Designing a nanobody against a putative SNase-like nuclease from Planktothrix

The target, a putative SNase-like nuclease from Planktothrix: MGVFYLIKMQKLILTPNFIIDGDTFIAEYNGAATKFRARWIDAPEIQKLGKISTETDLNQWKWGELSRRYLDHLIQGKQLTVIIHETDPYNRILSDWYLGRSNLQLQLLRVGLAVAFLEPRIVYESRNLTKLDIILATRILQHQYYAIQSQKGVWSDAQFMIPSEYRKMI

The starting nanobody, numbered sequentially along its chain: QVQLQESGGGLVQAGGSLRLSCAASAATLDDYVMGWYRQAPGKERAAAAAAFTSTRTGAADSVKGRFTISRDNAKNTVYLQMNSLKPEDTAVYYCAATSVFDAGRKYWGQGTQVTVSS

This is the structural model for those sequences.
Amino acid sequence: MGVFYLIKMQKLILTPNFIIDGDTFIAEYNGAATKFRARWIDAPEIQKLGKISTETDLNQWKWGELSRRYLDHLIQGKQLTVIIHETDPYNRILSDWYLGRSNLQLQLLRVGLAVAFLEPRIVYESRNLTKLDIILATRILQHQYYAIQSQKGVWSDAQFMIPSEYRKMI
Amino acid sequence: QVQLQESGGGLVQAGGSLRLSCAASAATLDDYVMGWYRQAPGKERAAAAAAFTSTRTGAADSVKGRFTISRDNAKNTVYLQMNSLKPEDTAVYYCAATSVFDAGRKYWGQGTQVTVSS
Repeated sequence: MGVFYLIKMQKLILTPNFIIDGDTFIAEYNGAATKFRARWIDAPEIQKLGKISTETDLNQWKWGELSRRYLDHLIQGKQLTVIIHETDPYNRILSDWYLGRSNLQLQLLRVGLAVAFLEPRIVYESRNLTKLDIILATRILQHQYYAIQSQKGVWSDAQFMIPSEYRKMI
Repeated sequence: QVQLQESGGGLVQAGGSLRLSCAASAATLDDYVMGWYRQAPGKERAAAAAAFTSTRTGAADSVKGRFTISRDNAKNTVYLQMNSLKPEDTAVYYCAATSVFDAGRKYWGQGTQVTVSS
């Protein structure tokens, strides 16, 4: 889809039912099990069964499981404030996640269990982004910078391949 | 601080089998992703197998079908069953624990030598 829908910010109160990976959970929404995807971050990939696994796959899947379990520990069974934005082509709701006043995307970035994933559309849609959106995008980069400089999580691992590059390889 | 001690290495002829053990102390395995790594002469340390959860494991392509990782949480021990060994499997094998809650901090054992002769 080459056209993004205009977003009406909507705040939801959700309790995650199942944590798929470090950037996606399932919760009931409008009577259906619905996937929620954290906006502007990318978690390491979890294990995919079937094909030949390389050393790079094993390393990615290790970080994916660590990220998933960290998120699960933080939010499983707890009420989140979720700000929804749009549905992506994979039928996931792109959203910002809050536990109380704490933004979970920033927390995952700060411990190095997700990486910043700011798509080119943030440039093209800057007129449609609120001041708060721009502040969040700025903090995403700042928290990732902290994690890199402090060698947190994936940034302590010279063999780690960022998830977007990993996906191109497989 | 988890401490890891590998055992079970040694000299074995090609086609043979070995079972490596990694005993953990000072902490339980429940909060770690466990793995076996190996370092062949002149090469960098590389992952051979990992236990991502109690039921999800994986092995590197070069050893898939021959090496199996398992864990016994009651004994606080991780195993690597190595079958159909080849001379290219000759390496120092290291057990590693990566902490779920300590920002992915990794702890290493001291290693155990496996030598596979023709």

All structures and outcomes here are computed predictions, not measurements, and real binding may differ.

What does A50I, in the binder's CDR2, do to the starting design? Predicted affinity rises, and this candidate becomes the current lead. Alanine has no stable contact with the target, whereas isoleucine reaches target L58, a hydrophobic pairing that probably explains the gain. Binder R56 also gains a salt bridge to target E65, though it comes near the like-charged target R68.

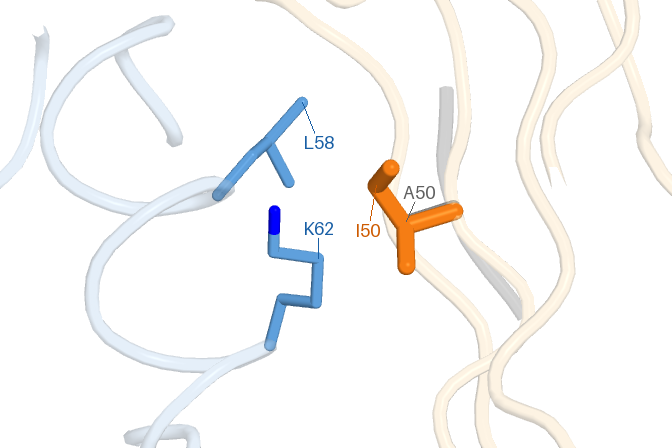
A50I with target L58 and K62, showing the old side chain in gray, the new one in orange and target residues in blue. Each close-up shows one of several predicted models, with close polar atoms joined by dashes; the discussion ignores those that don't recur across predictions.

How does K106Q in CDR3 compare with the current lead? Predicted affinity is essentially unchanged, and the substitution is not kept. Glutamine removes a positive charge near target K62 and rests against target W63, which suggests that the original repulsion costs little.

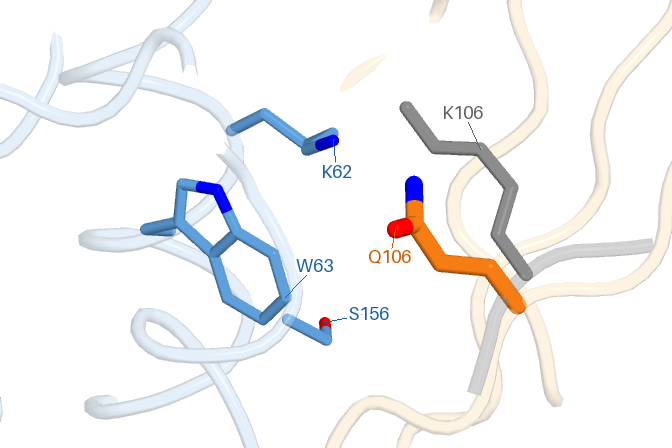
K106Q with target K62, W63 and S156.

What happens when V33E in CDR1 is paired with F52H in CDR2? The candidate is predicted to bind far more weakly. In the current lead, V33 touches target K62 and L66, while F52 nestles among target Q47, L58, W61, K62 and E65. The candidate cannot be placed reliably on the target. More polar side chains may suit these sites poorly, but their separate effects are unknown.

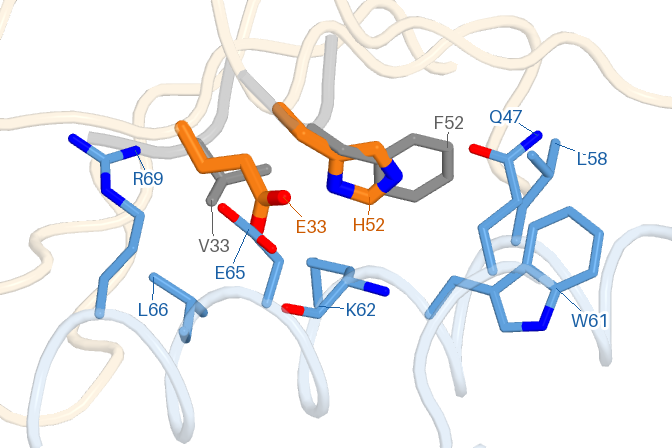
V33E and F52H with target Q47, L58, W61, K62, E65, L66 and R69.

What about D30K in CDR1 with G104T in CDR3? Predicted affinity falls. Binder position 30 keeps its backbone hydrogen bond to target R69, and position 104 goes from grazing target W63 to lying against target K152. A positive charge near that arginine could be unfavorable, although either substitution may be responsible.

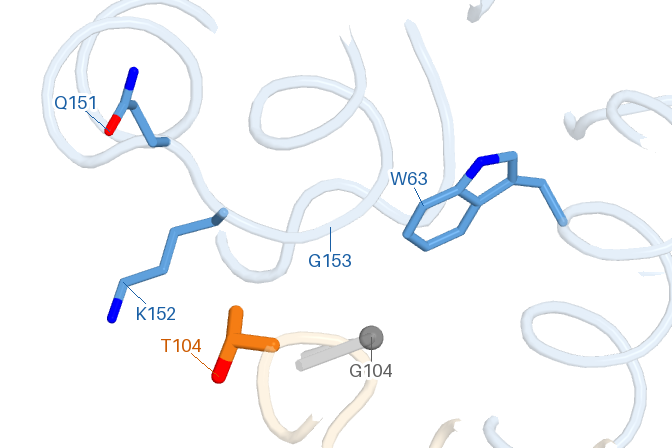
G104T with target W63, Q151, K152 and G153.

How does V33S fare on its own? Predicted affinity is much lower. Valine contacts target K62 and L66, while serine retains only L66. A small hydroxyl side chain is probably a poor partner for the hydrocarbon parts of those residues.

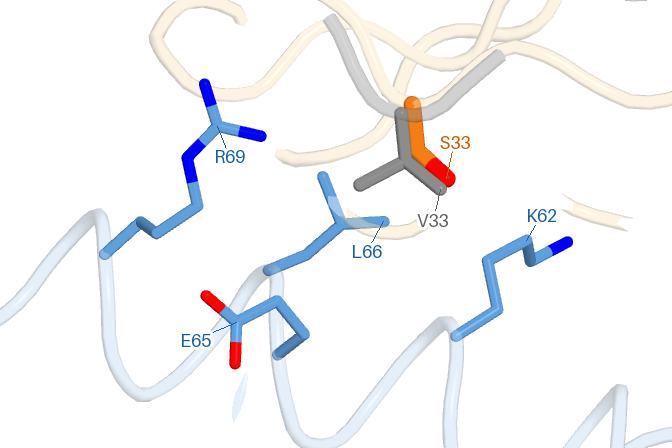
V33S with target K62, E65, L66 and R69.

What is the effect of T57N in CDR2? It is predicted to be very harmful. Both residues make a backbone hydrogen bond to target Q47. Binder F52 loses its contact with target E65, but that also happens with the harmless K106Q, so the contacts do not explain the drop.

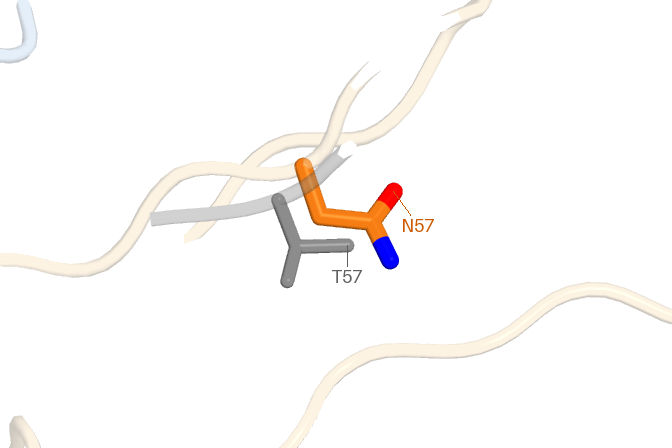
T57N, with no target residue near enough to be drawn.

What follows from A103P in CDR3? It is predicted to be harmless but no improvement, so alanine stays. Alanine touches target V111 and shares a backbone hydrogen bond with target G153. Proline, which lacks a backbone NH, instead sits against target Y70 and L113, and this hydrophobic contact may offset what is lost.

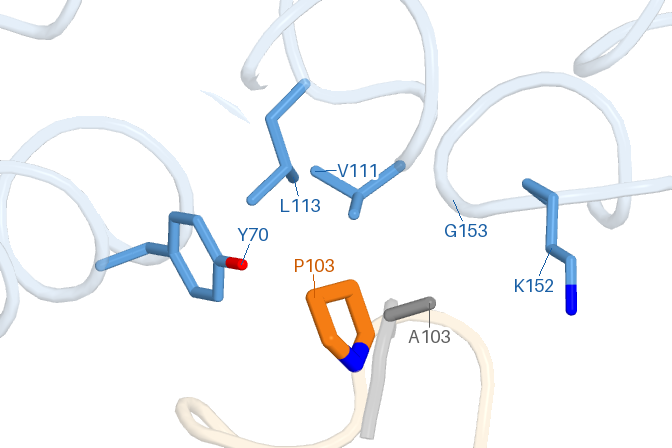
A103P with target Y70, V111, L113, K152 and G153.

How does F52M alone compare? The candidate is predicted to bind much more weakly. Methionine still meets target W61 and E65, but loses Q47, L58, K62 and a backbone hydrogen bond to R69. Hydrophobicity alone seems insufficient here, as a flexible chain covers less of the site than the broad phenyl ring.

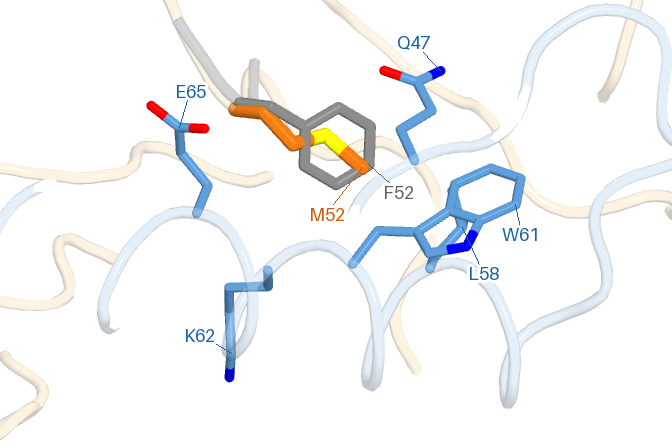
F52M with target Q47, L58, W61, K62 and E65.

What do I50T and F52Q do together in CDR2? Predicted affinity falls sharply, and no dependable model of the complex emerges. Both original side chains lie against target L58, with F52 also covering target W61 and its neighbors. Making both polar plausibly breaks up this hydrophobic cluster.

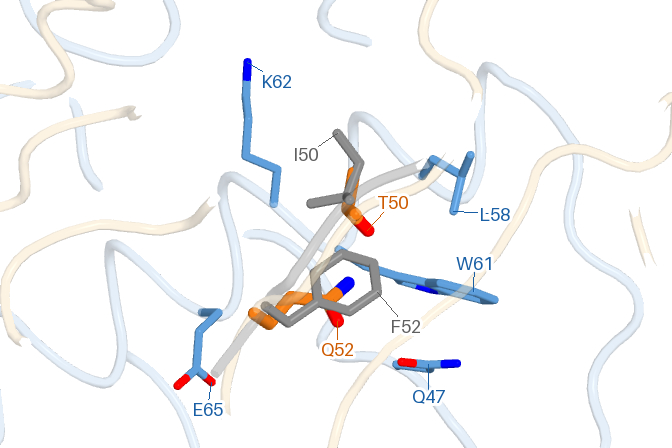
I50T and F52Q with target Q47, L58, W61, K62 and E65.

What comes of G58L in CDR2? It underperforms by a wide margin in silico. Glycine only brushes target Q47 and L58, whereas the new leucine presses against both and against target W61. Binder F52 meanwhile loses target Q47 and L58, so the leucine appears to gain its contacts at the ring's expense.

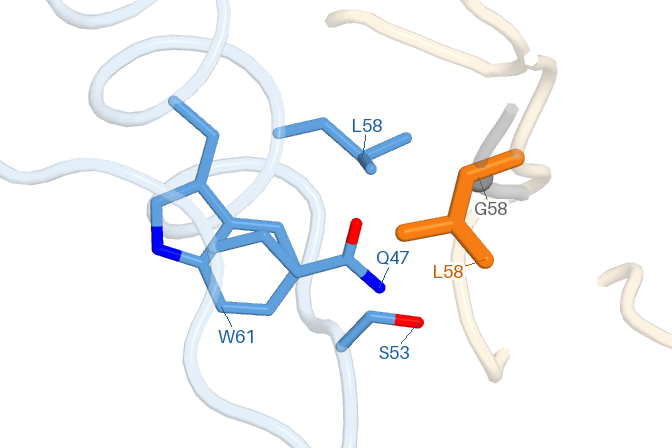
Binder substitution G58L with target Q47, S53, L58 and W61.

How does the pair of A59W in CDR2 and G104F in CDR3 perform? Predicted affinity is far lower. Tryptophan, like alanine, only skims target S53 and L58. Phenylalanine gains contacts with target V111, L113 and G153, but binder D30 and V100 lose their interactions with target R69. The added bulk may shift the loops, though neither substitution can be singled out.

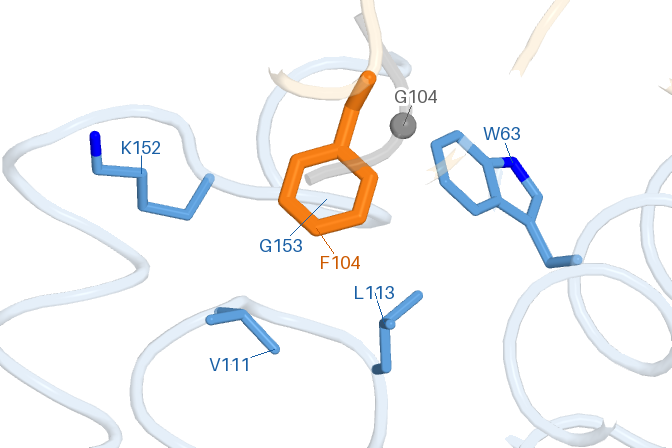
G104F with target W63, V111, L113, K152 and G153.

What does G104Y do by itself? It is predicted to be strongly harmful. Glycine hardly reaches target W63, while tyrosine leans on target K152. That contact does not account for the loss, but a large ring may be hard to accommodate in this loop.

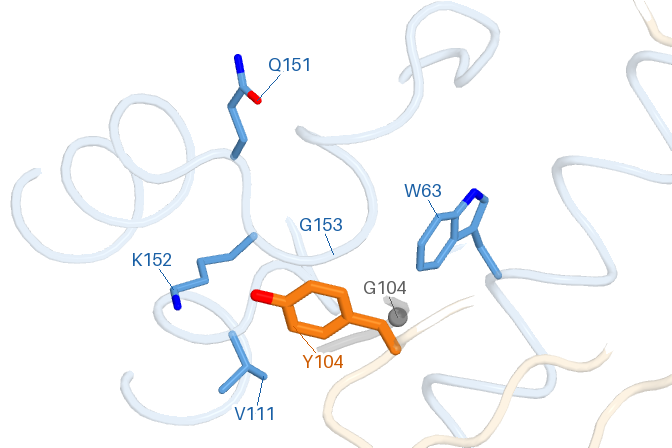
G104Y with target W63, V111, Q151, K152 and G153.

What is the result of F101L in CDR3? The candidate is predicted to bind more tightly and becomes the current lead, carrying A50I and F101L. Both side chains rest on target H73. Elsewhere, binder A103 gains contact with target L113, and binder A59 forms a backbone hydrogen bond to target S53. The smaller leucine may let the surrounding interface settle better.

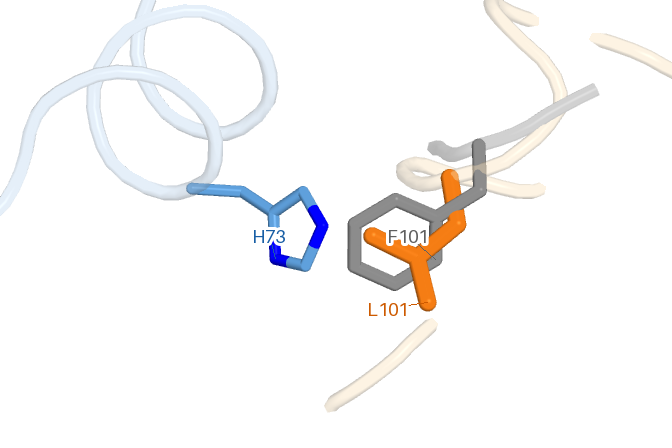
F101L with target H73.

How do A103V and K106Q fare together in CDR3? Predicted affinity is lower than for the current lead. Valine touches the same target residues that alanine now does, Y70, V111 and L113. Glutamine removes the like-charge pairing with target K62 but scarcely contacts it. These changes offer no clear reason for the decline.

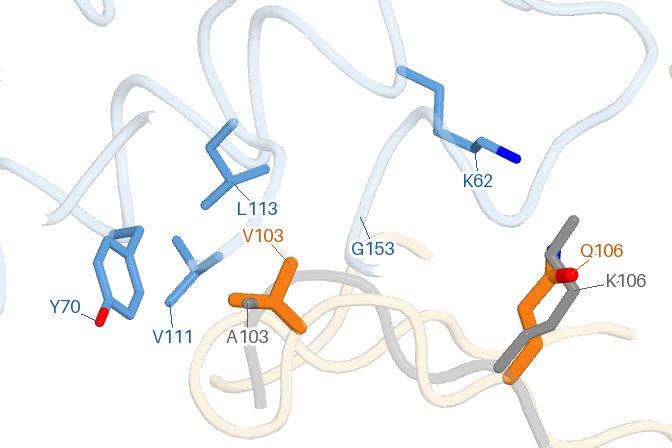
A103V and K106Q with target K62, Y70, V111, L113 and G153.

What happens with Y32G in CDR1? The candidate is predicted to bind more weakly. Either residue makes only glancing contact with target R69, but the backbone hydrogen bond to that arginine moves from binder D30 to D31. Binder I50 and A103 also lose target L58 and L113, respectively. Tyrosine may therefore act indirectly, by holding the loop in shape.

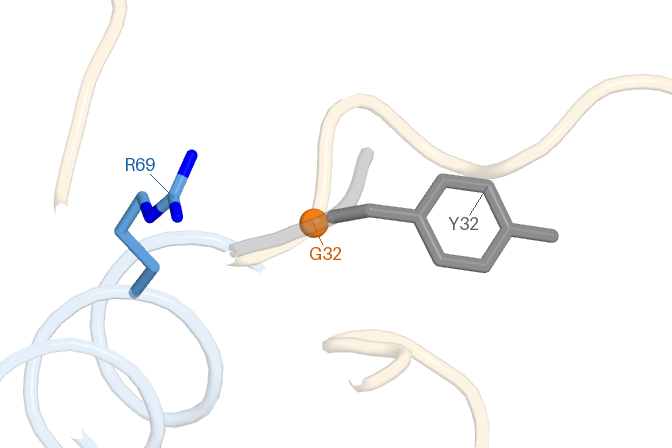
Y32G with target R69.

What about T55D in CDR2 combined with G104N in CDR3? This candidate outperforms the current lead in silico, and both substitutions are carried forward. Position 55 has no lasting target contact before or after. Where glycine only brushes target W63 and L66, asparagine hydrogen-bonds to the backbone of target Q151 and G153 and lies against K152. Binder A103 shifts from target V111 and L113 to W63. A compact amide suits exposed backbone and plausibly contributes, though its effect is not separated from that of T55D.

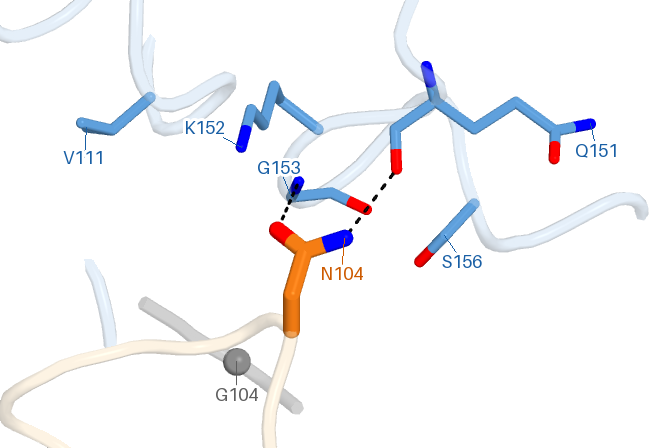
G104N with target V111, Q151, K152, G153 and S156, with the old binder laid onto the new pose.

How does F52Y with G58R, both in CDR2, compare? Predicted affinity falls steeply, and the candidate's position on the target is uncertain. In the current lead, F52 fits against target Q47, W61, K62 and E65, while G58 just reaches target Q47 and L58. An added hydroxyl and a long, charged side chain may overcrowd this shared space.

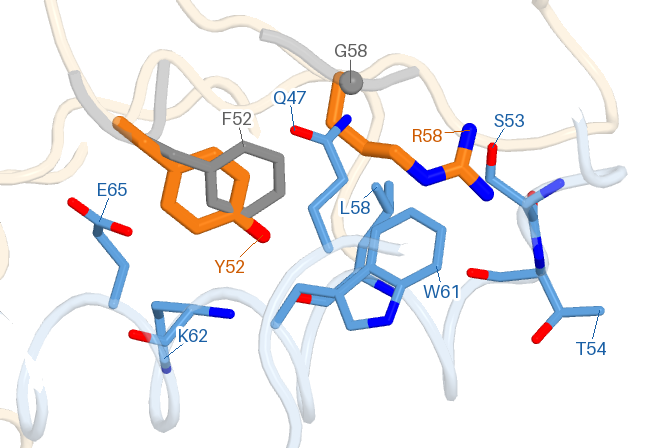
F52Y and G58R laid onto the earlier design's pose, with target Q47, S53, T54, L58, W61, K62 and E65.

What do V100A and L101G do together in CDR3? The candidate is predicted to bind far more weakly. Alanine keeps valine's contact with target R69 and adds L66 and Y70, but glycine gives up target H73. Binder N104 also loses its hydrogen bond to target Q151. Less hydrophobic bulk and a looser loop could both contribute.

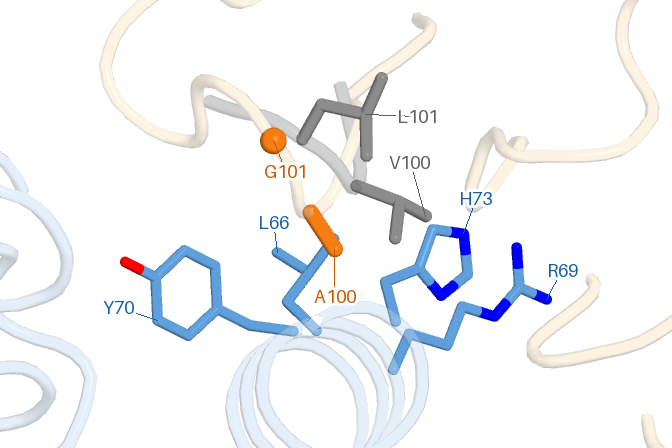
V100A and L101G with target L66, R69, Y70 and H73.

The best design overall carries A50I, T55D, F101L and G104N, and is predicted to bind far more tightly than the starting nanobody, with a confidently modelled interface.

Its sequence is: QVQLQESGGGLVQAGGSLRLSCAASAATLDDYVMGWYRQAPGKERAAAAIAFTSDRTGAADSVKGRFTISRDNAKNTVYLQMNSLKPEDTAVYYCAATSVLDANRKYWGQGTQVTVSS

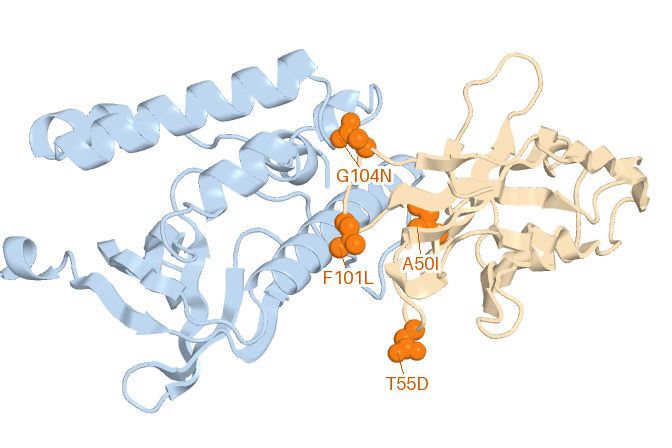
The whole final complex, with the target in pale blue, the binder in pale orange and the side chains that differ from the start as orange spheres.

For this target, the predictions favor a hydrophobic center on the binder: phenylalanine at 52 against target Q47, W61, K62 and E65, isoleucine at 50 against target L58, and valine at 33 against target L66. In CDR3, they favor medium-sized aliphatic residues, with V100 on target R69 and L101 on target H73.

Polar contacts surround that center. Binder R56 pairs with target E65, and the backbones of binder D30, T57 and D61 bond to target R69, Q47 and S53, respectively. Asparagine at 104, favored in combination with D55, reaches the backbone of target Q151 and G153. Binder positions 103 and 106 tolerate proline and glutamine, respectively, as single substitutions.

The predictions disfavor replacing binder F52, making position 33 polar, enlarging G58, placing an aromatic ring at 104, or trimming 100 and 101 together. They also favor keeping binder Y32 and T57, even though those side chains make little direct contact with the target.